Student: A phenylalanine flanked by aspartates marks this site on acyl-protein thioesterase 1 from Fibroporia radiculosa. The target sequence is: MAVTANGGMEMPSWFDILDFDWRTREDEAGMRKTITSLGTFLDSEVAAGIPANRIVLGGFSQGGAISLLTALTSDKKLGGVTVLSGWLPLHQKIKSMVTSNNVTTPLFWGHGEDDPLVEFDMGVRSVEFLKKEFSIPTADPESPEKGGLMFNSYEDLPHSTSNEELRDLKEWLKKVLPNA
The starting antibody Fv, numbered sequentially along each chain, is: VH: DVQLQESGPSLVKPSQTLSLTCSVTGDDISVGTWSWIRKFPGNRLEYMGYVRYDDKKYYNPSLKSRISITRDTSKNQYYLDLNSVTTEDTATYYCANGEMRYWGQGTLVTVSA VL: DIVLTQSPATLSVTPGNSVSLSCRASQSVGESLHWYQQKSHESPRLLIKAVSWRISGIPSRFSGSGSGTDFTLSINSVETEDFGMYFCQQRSSRPPTFGGGTKLEIK

The two are predicted to dock like this:
Amino acid sequence: MAVTANGGMEMPSWFDILDFDWRTREDEAGMRKTITSLGTFLDSEVAAGIPANRIVLGGFSQGGAISLLTALTSDKKLGGVTVLSGWLPLHQKIKSMVTSNNVTTPLFWGHGEDDPLVEFDMGVRSVEFLKKEFSIPTADPESPEKGGLMFNSYEDLPHSTSNEELRDLKEWLKKVLPNA
Amino acid sequence: DVQLQESGPSLVKPSQTLSLTCSVTGDDISVGTWSWIRKFPGNRLEYMGYVRYDDKKYYNPSLKSRISITRDTSKNQYYLDLNSVTTEDTATYYCANGEMRYWGQGTLVTVSA
Amino acid sequence: DIVLTQSPATLSVTPGNSVSLSCRASQSVGESLHWYQQKSHESPRLLIKAVSWRISGIPSRFSGSGSGTDFTLSINSVETEDFGMYFCQQRSSRPPTFGGGTKLEIK
């Protein structure tokens, strides 16, 4: 799928990125195809015996965006969602797409303050939209498994991950996916 | 669409405080980052600083302690105060969002006795 | 502060021809390099962010490339509305800084 915002250069992607701005249009058709594919993948994992509440879906950049959309629109309550330097896609339509099961799912959001591509304000606007429009609570930092959104910002981090961010994610995952 | 509009005096005397207002429409300044930039005669652009949604601020060290950027979310406005101005502060002043994608039209401020 | 050096200072071109504008940084800025156009009596207009990501509504004749310290804005088949000033900007290190500009003018 071509990435339109990148001067039309072709690169592997799950949907077309038209612009990195809160107010511009998005490739809804591509996103709907991708969340259907991820939904089918989740169905097969559950059918293979993995409980939905033991699945954490997530990714970096576009992967984080589509993982978030998939998790919020799924008929399954996942164990958690991670978004690293991503955004909330389809914010004008997402309300009609969300199932009530998923508003309390643990959510880890990490974002660099110096991201030149998916700019920090995109992360902030996404998080505030989720809290305001879906009443998603702020996570208790000591008990993120009880649900809610953990938003971690990282100074001097561009569009990448860092050891600090991955360490924070690892500690969140230990609490959200404890050993049975 | 997002629109930003600078307002304030066009003439300020040396040693006084330059005070400008940015009025924002089409967006909510309680979210995001909001910046001031100036352009000197001769086409040199200088980033001045920002105020964030959480009231965190950044000021260019070149302005030292002369600069203050504040906001009033109830009016959807943010402000620039630049103390102790000299003729070298003569410039066109712009407000812009944090990504510097949306800019005001600019206001020329002349510092002259 | 990171210094951005733009060259040439002035570039004269006949409409229809293609041009490249250079921006060189005093140290690596990674991909945090942006391009602006400013026409007479207008505010800056963001053209391209993060080296190569063209902003919605910017014509496809504009493209950006480069990495690290050396960056280029290319305009294929320059049109009369393209004449004006072009600035590069970095946001890798605070304060953000701008280049001195390249004036694109009719030959």

Tutor: That is target F20. All structures and outcomes here are computed, with no measurements behind them. Each design is compared with the incumbent, the best so far.

Student: How would affinity compare with heavy-chain K56H/E99K/R101Y?

Tutor: It is predicted to be far lower. Originally, K56 pairs with target E155, R101 with target D19 and D21, and E99 sits near target E119 and D121. The variant cannot be placed reliably, so blaming lost salt bridges is only an inference.

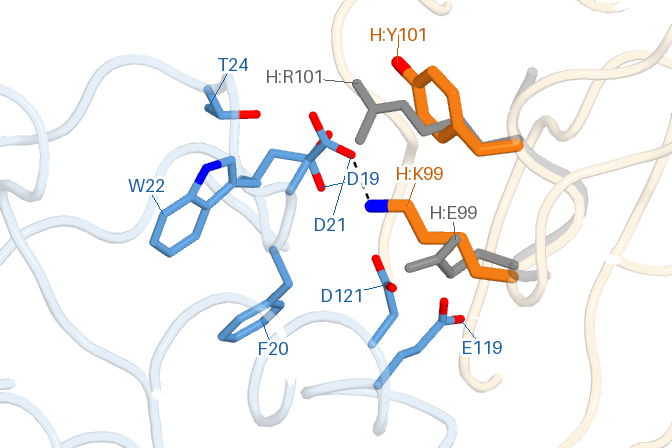
Heavy-chain E99K/R101Y near target D19, D21 and E119, with old side chains gray, new ones orange and target residues blue. Only one of the repeated predictions is pictured each time, with dashes for its possible hydrogen bonds; the description keeps to bonds found in a majority of the models.

Student: How does light-chain P96Y alter recognition?

Tutor: Predicted recognition improves, making this the incumbent. The CDR-L3 proline has no stable contact, and tyrosine only grazes target D114. However, light-chain R94 gains a salt bridge to that aspartate, suggesting an indirect benefit through the loop.

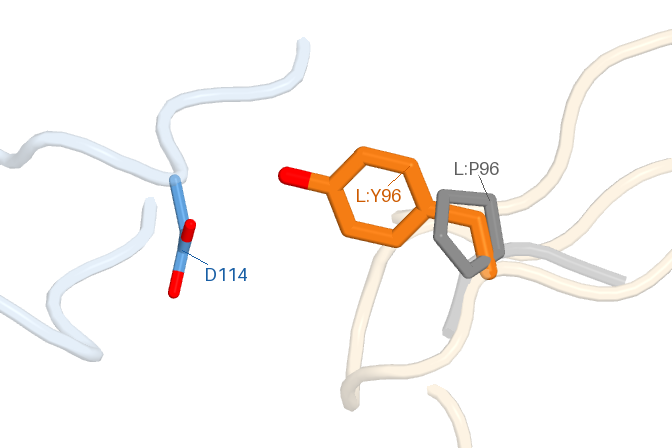
Light-chain P96Y near target D114.

Student: Does heavy-chain Y53H/Y102R with light-chain E31D make a better binder?

Tutor: No, it is predicted to be much the same. Histidine still rests against target V124, arginine replaces a hydrogen bond to target D21 with a salt bridge, and light-chain 31 still skims target P116. The incumbent stays.

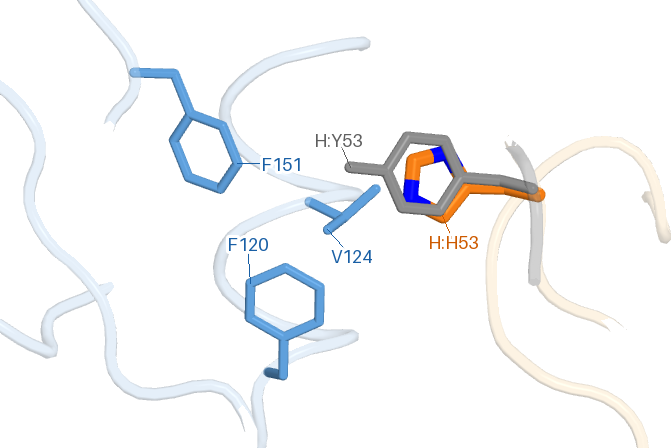
Heavy-chain Y53H near target F120, V124 and F151.

Student: Is binding preserved, improved or reduced by heavy-chain G98I with light-chain E31H/W53Y?

Tutor: Preserved, in the prediction, so nothing carries forward. Tyrosine covers target F20 and L117 as tryptophan does, and the other mutated positions remain marginal. Light-chain K49 loses its contacts with target F20 at no evident net cost.

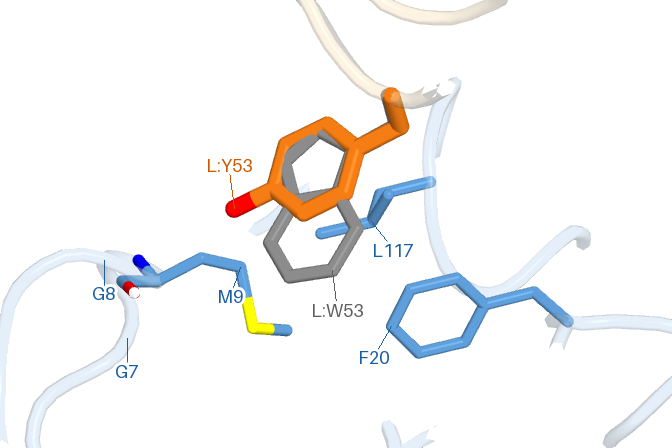
Light-chain W53Y near target F20 and L117.

Student: With light-chain R94I, would the binder hold more firmly?

Tutor: No, the modelled grip is weaker. Isoleucine cannot keep the CDR-L3 salt bridge to target D114, and light-chain S32 and H34 lose their packing against target P116. The arginine probably helps seat this edge.

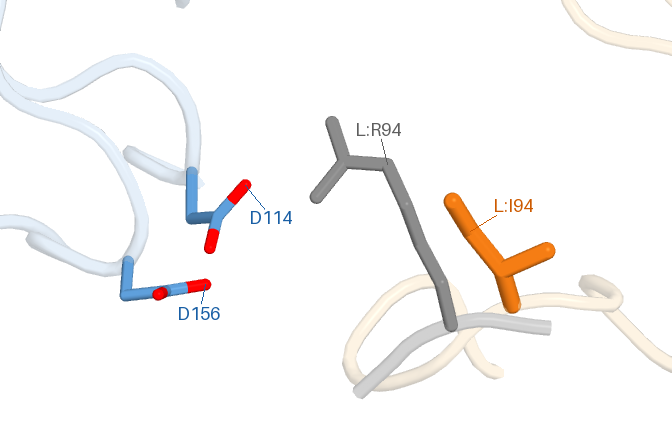
Light-chain R94I near target D114 and D156.

Student: Heavy-chain N97K with light-chain E31D/A50K would impair recognition. True?

Tutor: True, predicted recognition suffers greatly. In the incumbent, N97 brushes target R23, E31 brushes target P116, and A50 nestles against target P116 and L117. Lysine may not fit the alanine's space, but without a dependable pose the cause is uncertain.

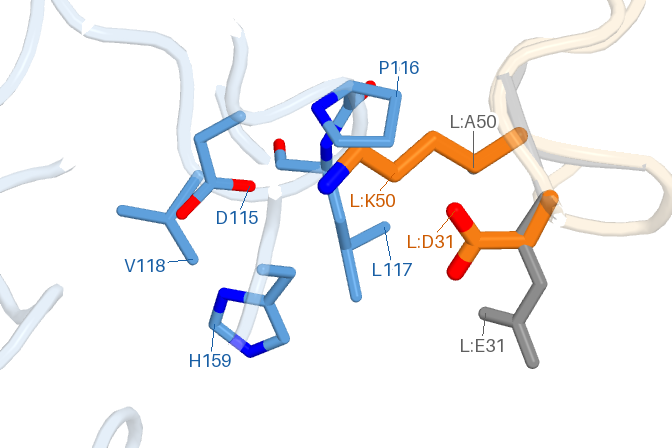
Light-chain A50K/E31D laid onto the earlier pose, near target P116, L117 and H159.

Student: Imagine heavy-chain G32A/E99D/M100Q. How would affinity compare?

Tutor: It is predicted to be higher, and this becomes the incumbent. The shorter D99 in CDR-H3 no longer crowds target D121, perhaps easing repulsion, though target D21 and E119 remain close. A32 makes only glancing contact, and position 100 still makes nothing lasting. Elsewhere, heavy-chain G26 gains a hydrogen bond to target R23, heavy-chain R101 gains one to target F20's backbone, and heavy-chain Y53 reaches target F120, while heavy-chain K56 loses its salt bridge. No single mutation can be credited.

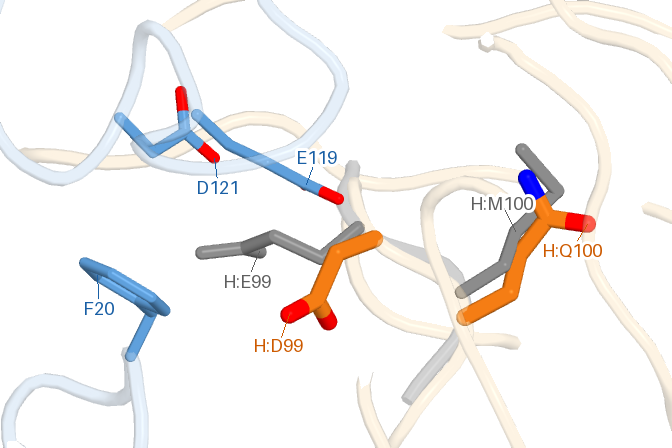
Heavy-chain E99D/M100Q near target F20, E119 and D121.

Student: What does heavy-chain A32D/T33S with light-chain E31Q do to recognition?

Tutor: Computed recognition worsens. D32 in CDR-H1 gains a salt bridge to target R125 but approaches target D121, where repulsion may outweigh the gain. Serine keeps threonine's hydrogen bonds to target D121, and Q31 remains peripheral.

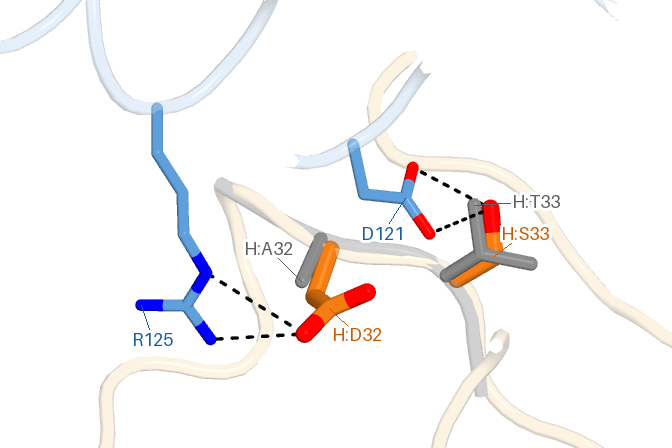
Heavy-chain A32D/T33S near target D121 and R125.

Student: Does heavy-chain G26N improve the binder?

Tutor: No, predicted binding is about the same. This CDR-H1 position hydrogen-bonds to target R23 through its backbone, which either residue supplies. Glycine stays.

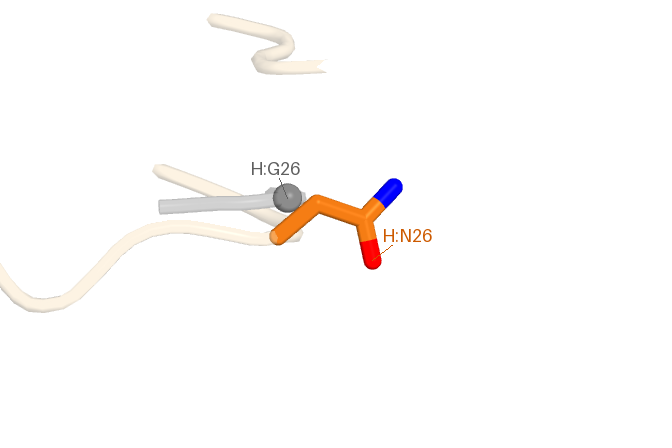
Heavy-chain G26N, with no target residue close enough to draw.

Student: How does binding fare after light-chain I55R?

Tutor: It is predicted to be preserved. Like isoleucine, this CDR-L2 arginine only skims target D19, forming no salt bridge. Light-chain K49 trades contacts with target F20 for packing against target E119. The incumbent stands.

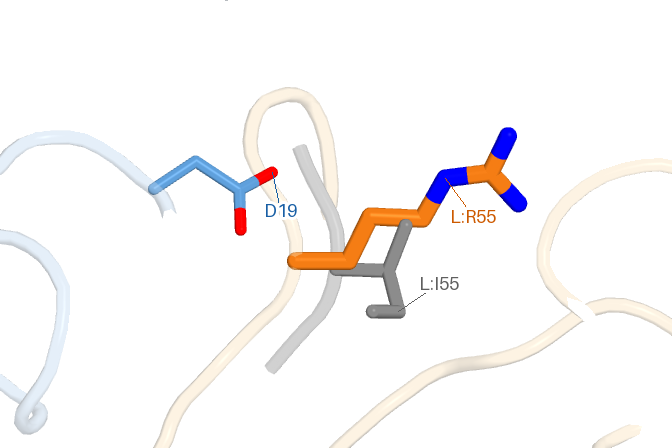
Light-chain I55R near target D19.

Student: Would light-chain W53Y alone give a firmer hold?

Tutor: No, the expected hold is similar. Either ring lies against target F20 and L117, so the smaller aromatic seems sufficient in CDR-L2. Tryptophan is retained.

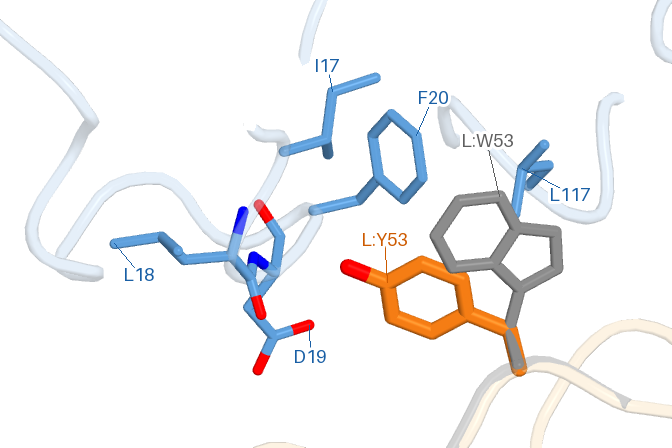
Light-chain W53Y near target L18, F20 and L117.

Student: Is it true that light-chain Y96G impairs recognition?

Tutor: No, modelled recognition stays steady, although the faint contact with target D114 disappears. The earlier gain may therefore owe more to removing proline than to adding a ring. The incumbent keeps tyrosine.

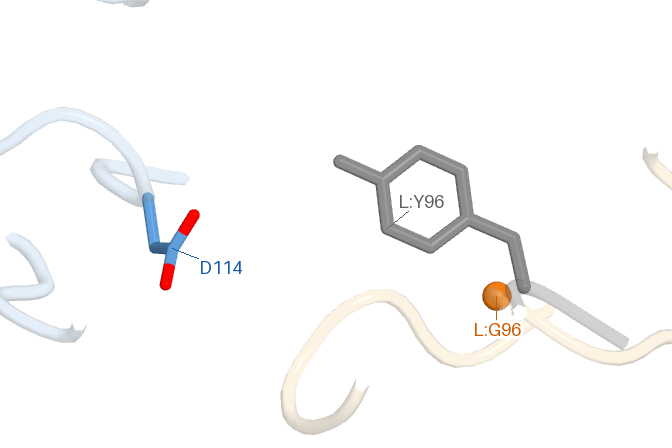
Light-chain Y96G near target D114.

Student: Where would heavy-chain Y53G/G98D with light-chain S92D leave affinity?

Tutor: Lower, by prediction. Glycine gives up the CDR-H2 ring's packing against target F120 and V124, D98 presses an acid against target D121, and D92 loses a slight touch on target D114. Lost packing and repulsion are both plausible causes.

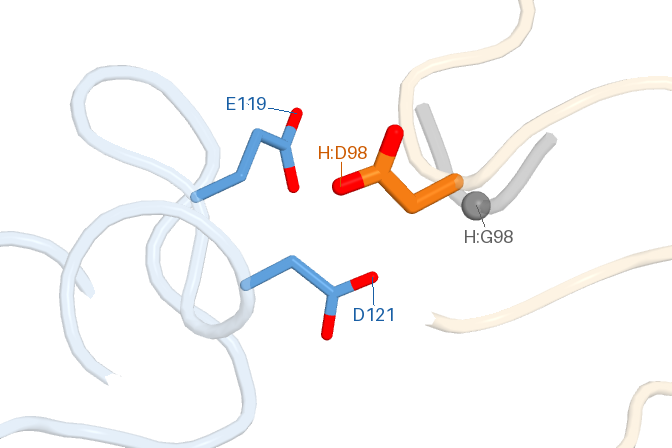
Heavy-chain G98D near target E119 and D121.

Student: How does heavy-chain Y102D affect recognition?

Tutor: Predicted recognition is essentially unchanged. A hydrogen bond to target D21 gives way to a salt bridge with target R23, while heavy-chain G26 and D27 lose their bonds to that arginine. The exchange seems to cancel out, and tyrosine stays.

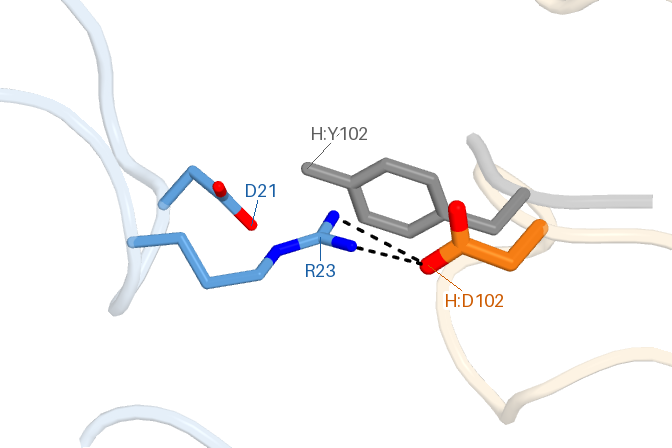
Heavy-chain Y102D near target D21 and R23.

Student: Does light-chain A50W make a better binder?

Tutor: No, a far worse one is predicted. Tryptophan keeps alanine's contacts with target P116 and L117 and adds target H159. Those contacts alone don't explain the drop, but the bulk may crowd CDR-L2.

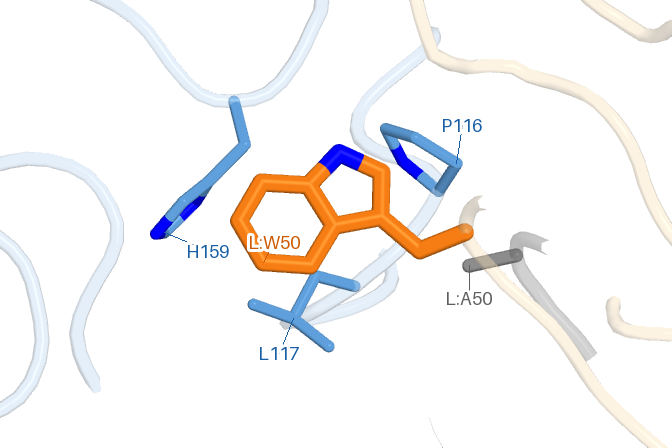
Light-chain A50W near target P116, L117 and H159.

Student: Is binding preserved, improved or reduced by heavy-chain Y53R/D99S/R101K?

Tutor: Computed binding is sharply reduced. Position 53 loses target F120, and serine scarcely reaches target E119. Lysine keeps the salt bridges to target D19 and D21 but lacks arginine's packing and its hydrogen bond to target F20's backbone. Charge alone may not suffice there, though the effects are inseparable.

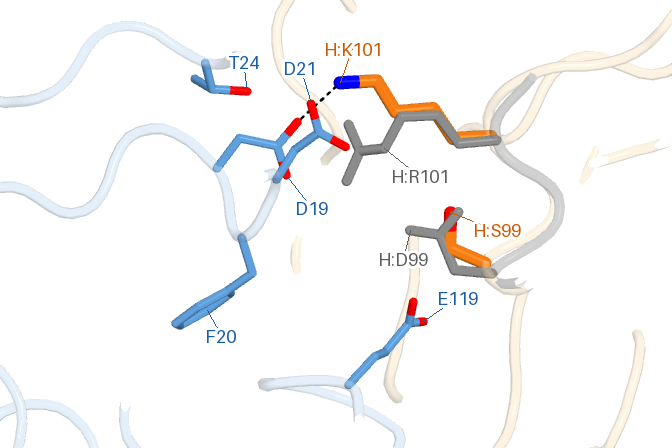
Heavy-chain R101K/D99S near target D19, F20, D21 and E119.

Student: Would heavy-chain V31K/R101F with light-chain Y96R hold more firmly?

Tutor: No, much less firmly in the model. Phenylalanine abandons arginine's bonds to target D19, F20 and D21. K31 keeps target E128 but leaves target R125 and nears the like-charged target K132, while R96 finds no stable partner. Contacts with target R23 also thin out, and a new salt bridge from light-chain R94 to target E113 apparently cannot compensate.

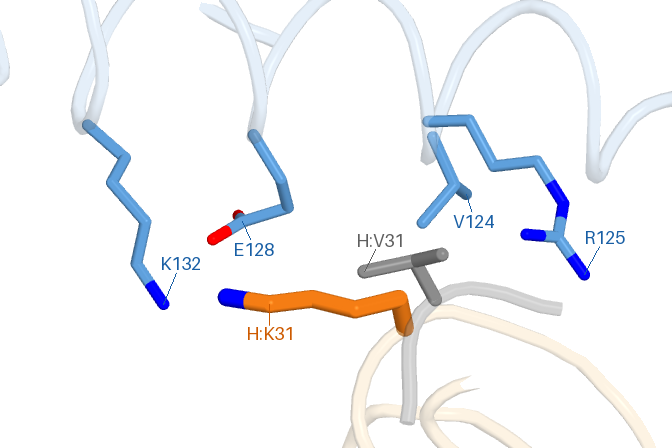
Heavy-chain V31K near target R125, E128 and K132.

Student: Which design is best overall?

Tutor: The one combining light-chain P96Y with heavy-chain G32A/E99D/M100Q. Its interface is confidently modelled, and its predicted binding is far better than the start's. Its sequence is: VH: DVQLQESGPSLVKPSQTLSLTCSVTGDDISVATWSWIRKFPGNRLEYMGYVRYDDKKYYNPSLKSRISITRDTSKNQYYLDLNSVTTEDTATYYCANGDQRYWGQGTLVTVSA VL: DIVLTQSPATLSVTPGNSVSLSCRASQSVGESLHWYQQKSHESPRLLIKAVSWRISGIPSRFSGSGSGTDFTLSINSVETEDFGMYFCQQRSSRPYTFGGGTKLEIK

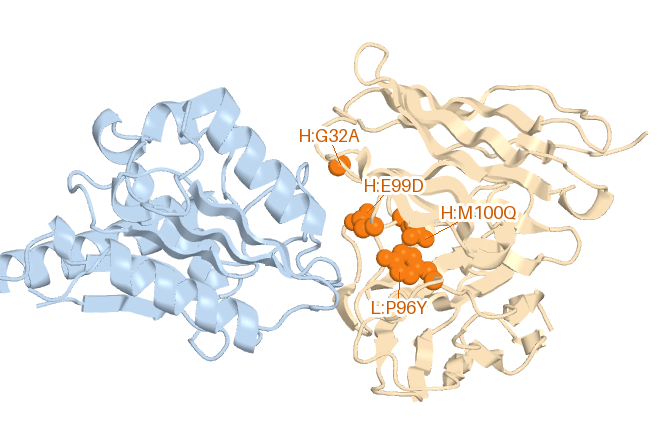
The final complex, target pale blue and binder pale orange, with side chains that differ from the start as orange spheres.

Student: What does this target want from a binder?

Tutor: The predictions favor arginines facing its acidic loops: heavy-chain R101 at target D19 and D21, and light-chain R94 at target D114, though only R94 is tested alone. Heavy-chain R52 and light-chain R91 form similar, untested bridges, while heavy-chain D27 meets target R23 and R125, and heavy-chain T33 hydrogen-bonds to target D121.

They also favor an aromatic at light-chain 53 over target F20 and L117, a small residue at light-chain 50, and probably a ring at heavy-chain 53. Tyrosine or glycine suits light-chain 96, and aspartate at heavy-chain 99 does well alongside its companion mutations. Heavy-chain 102 tolerates either charge.

They argue against bulk at light-chain 50, proline at light-chain 96 and, less certainly, replacing heavy-chain R101 or adding acids beside target D121.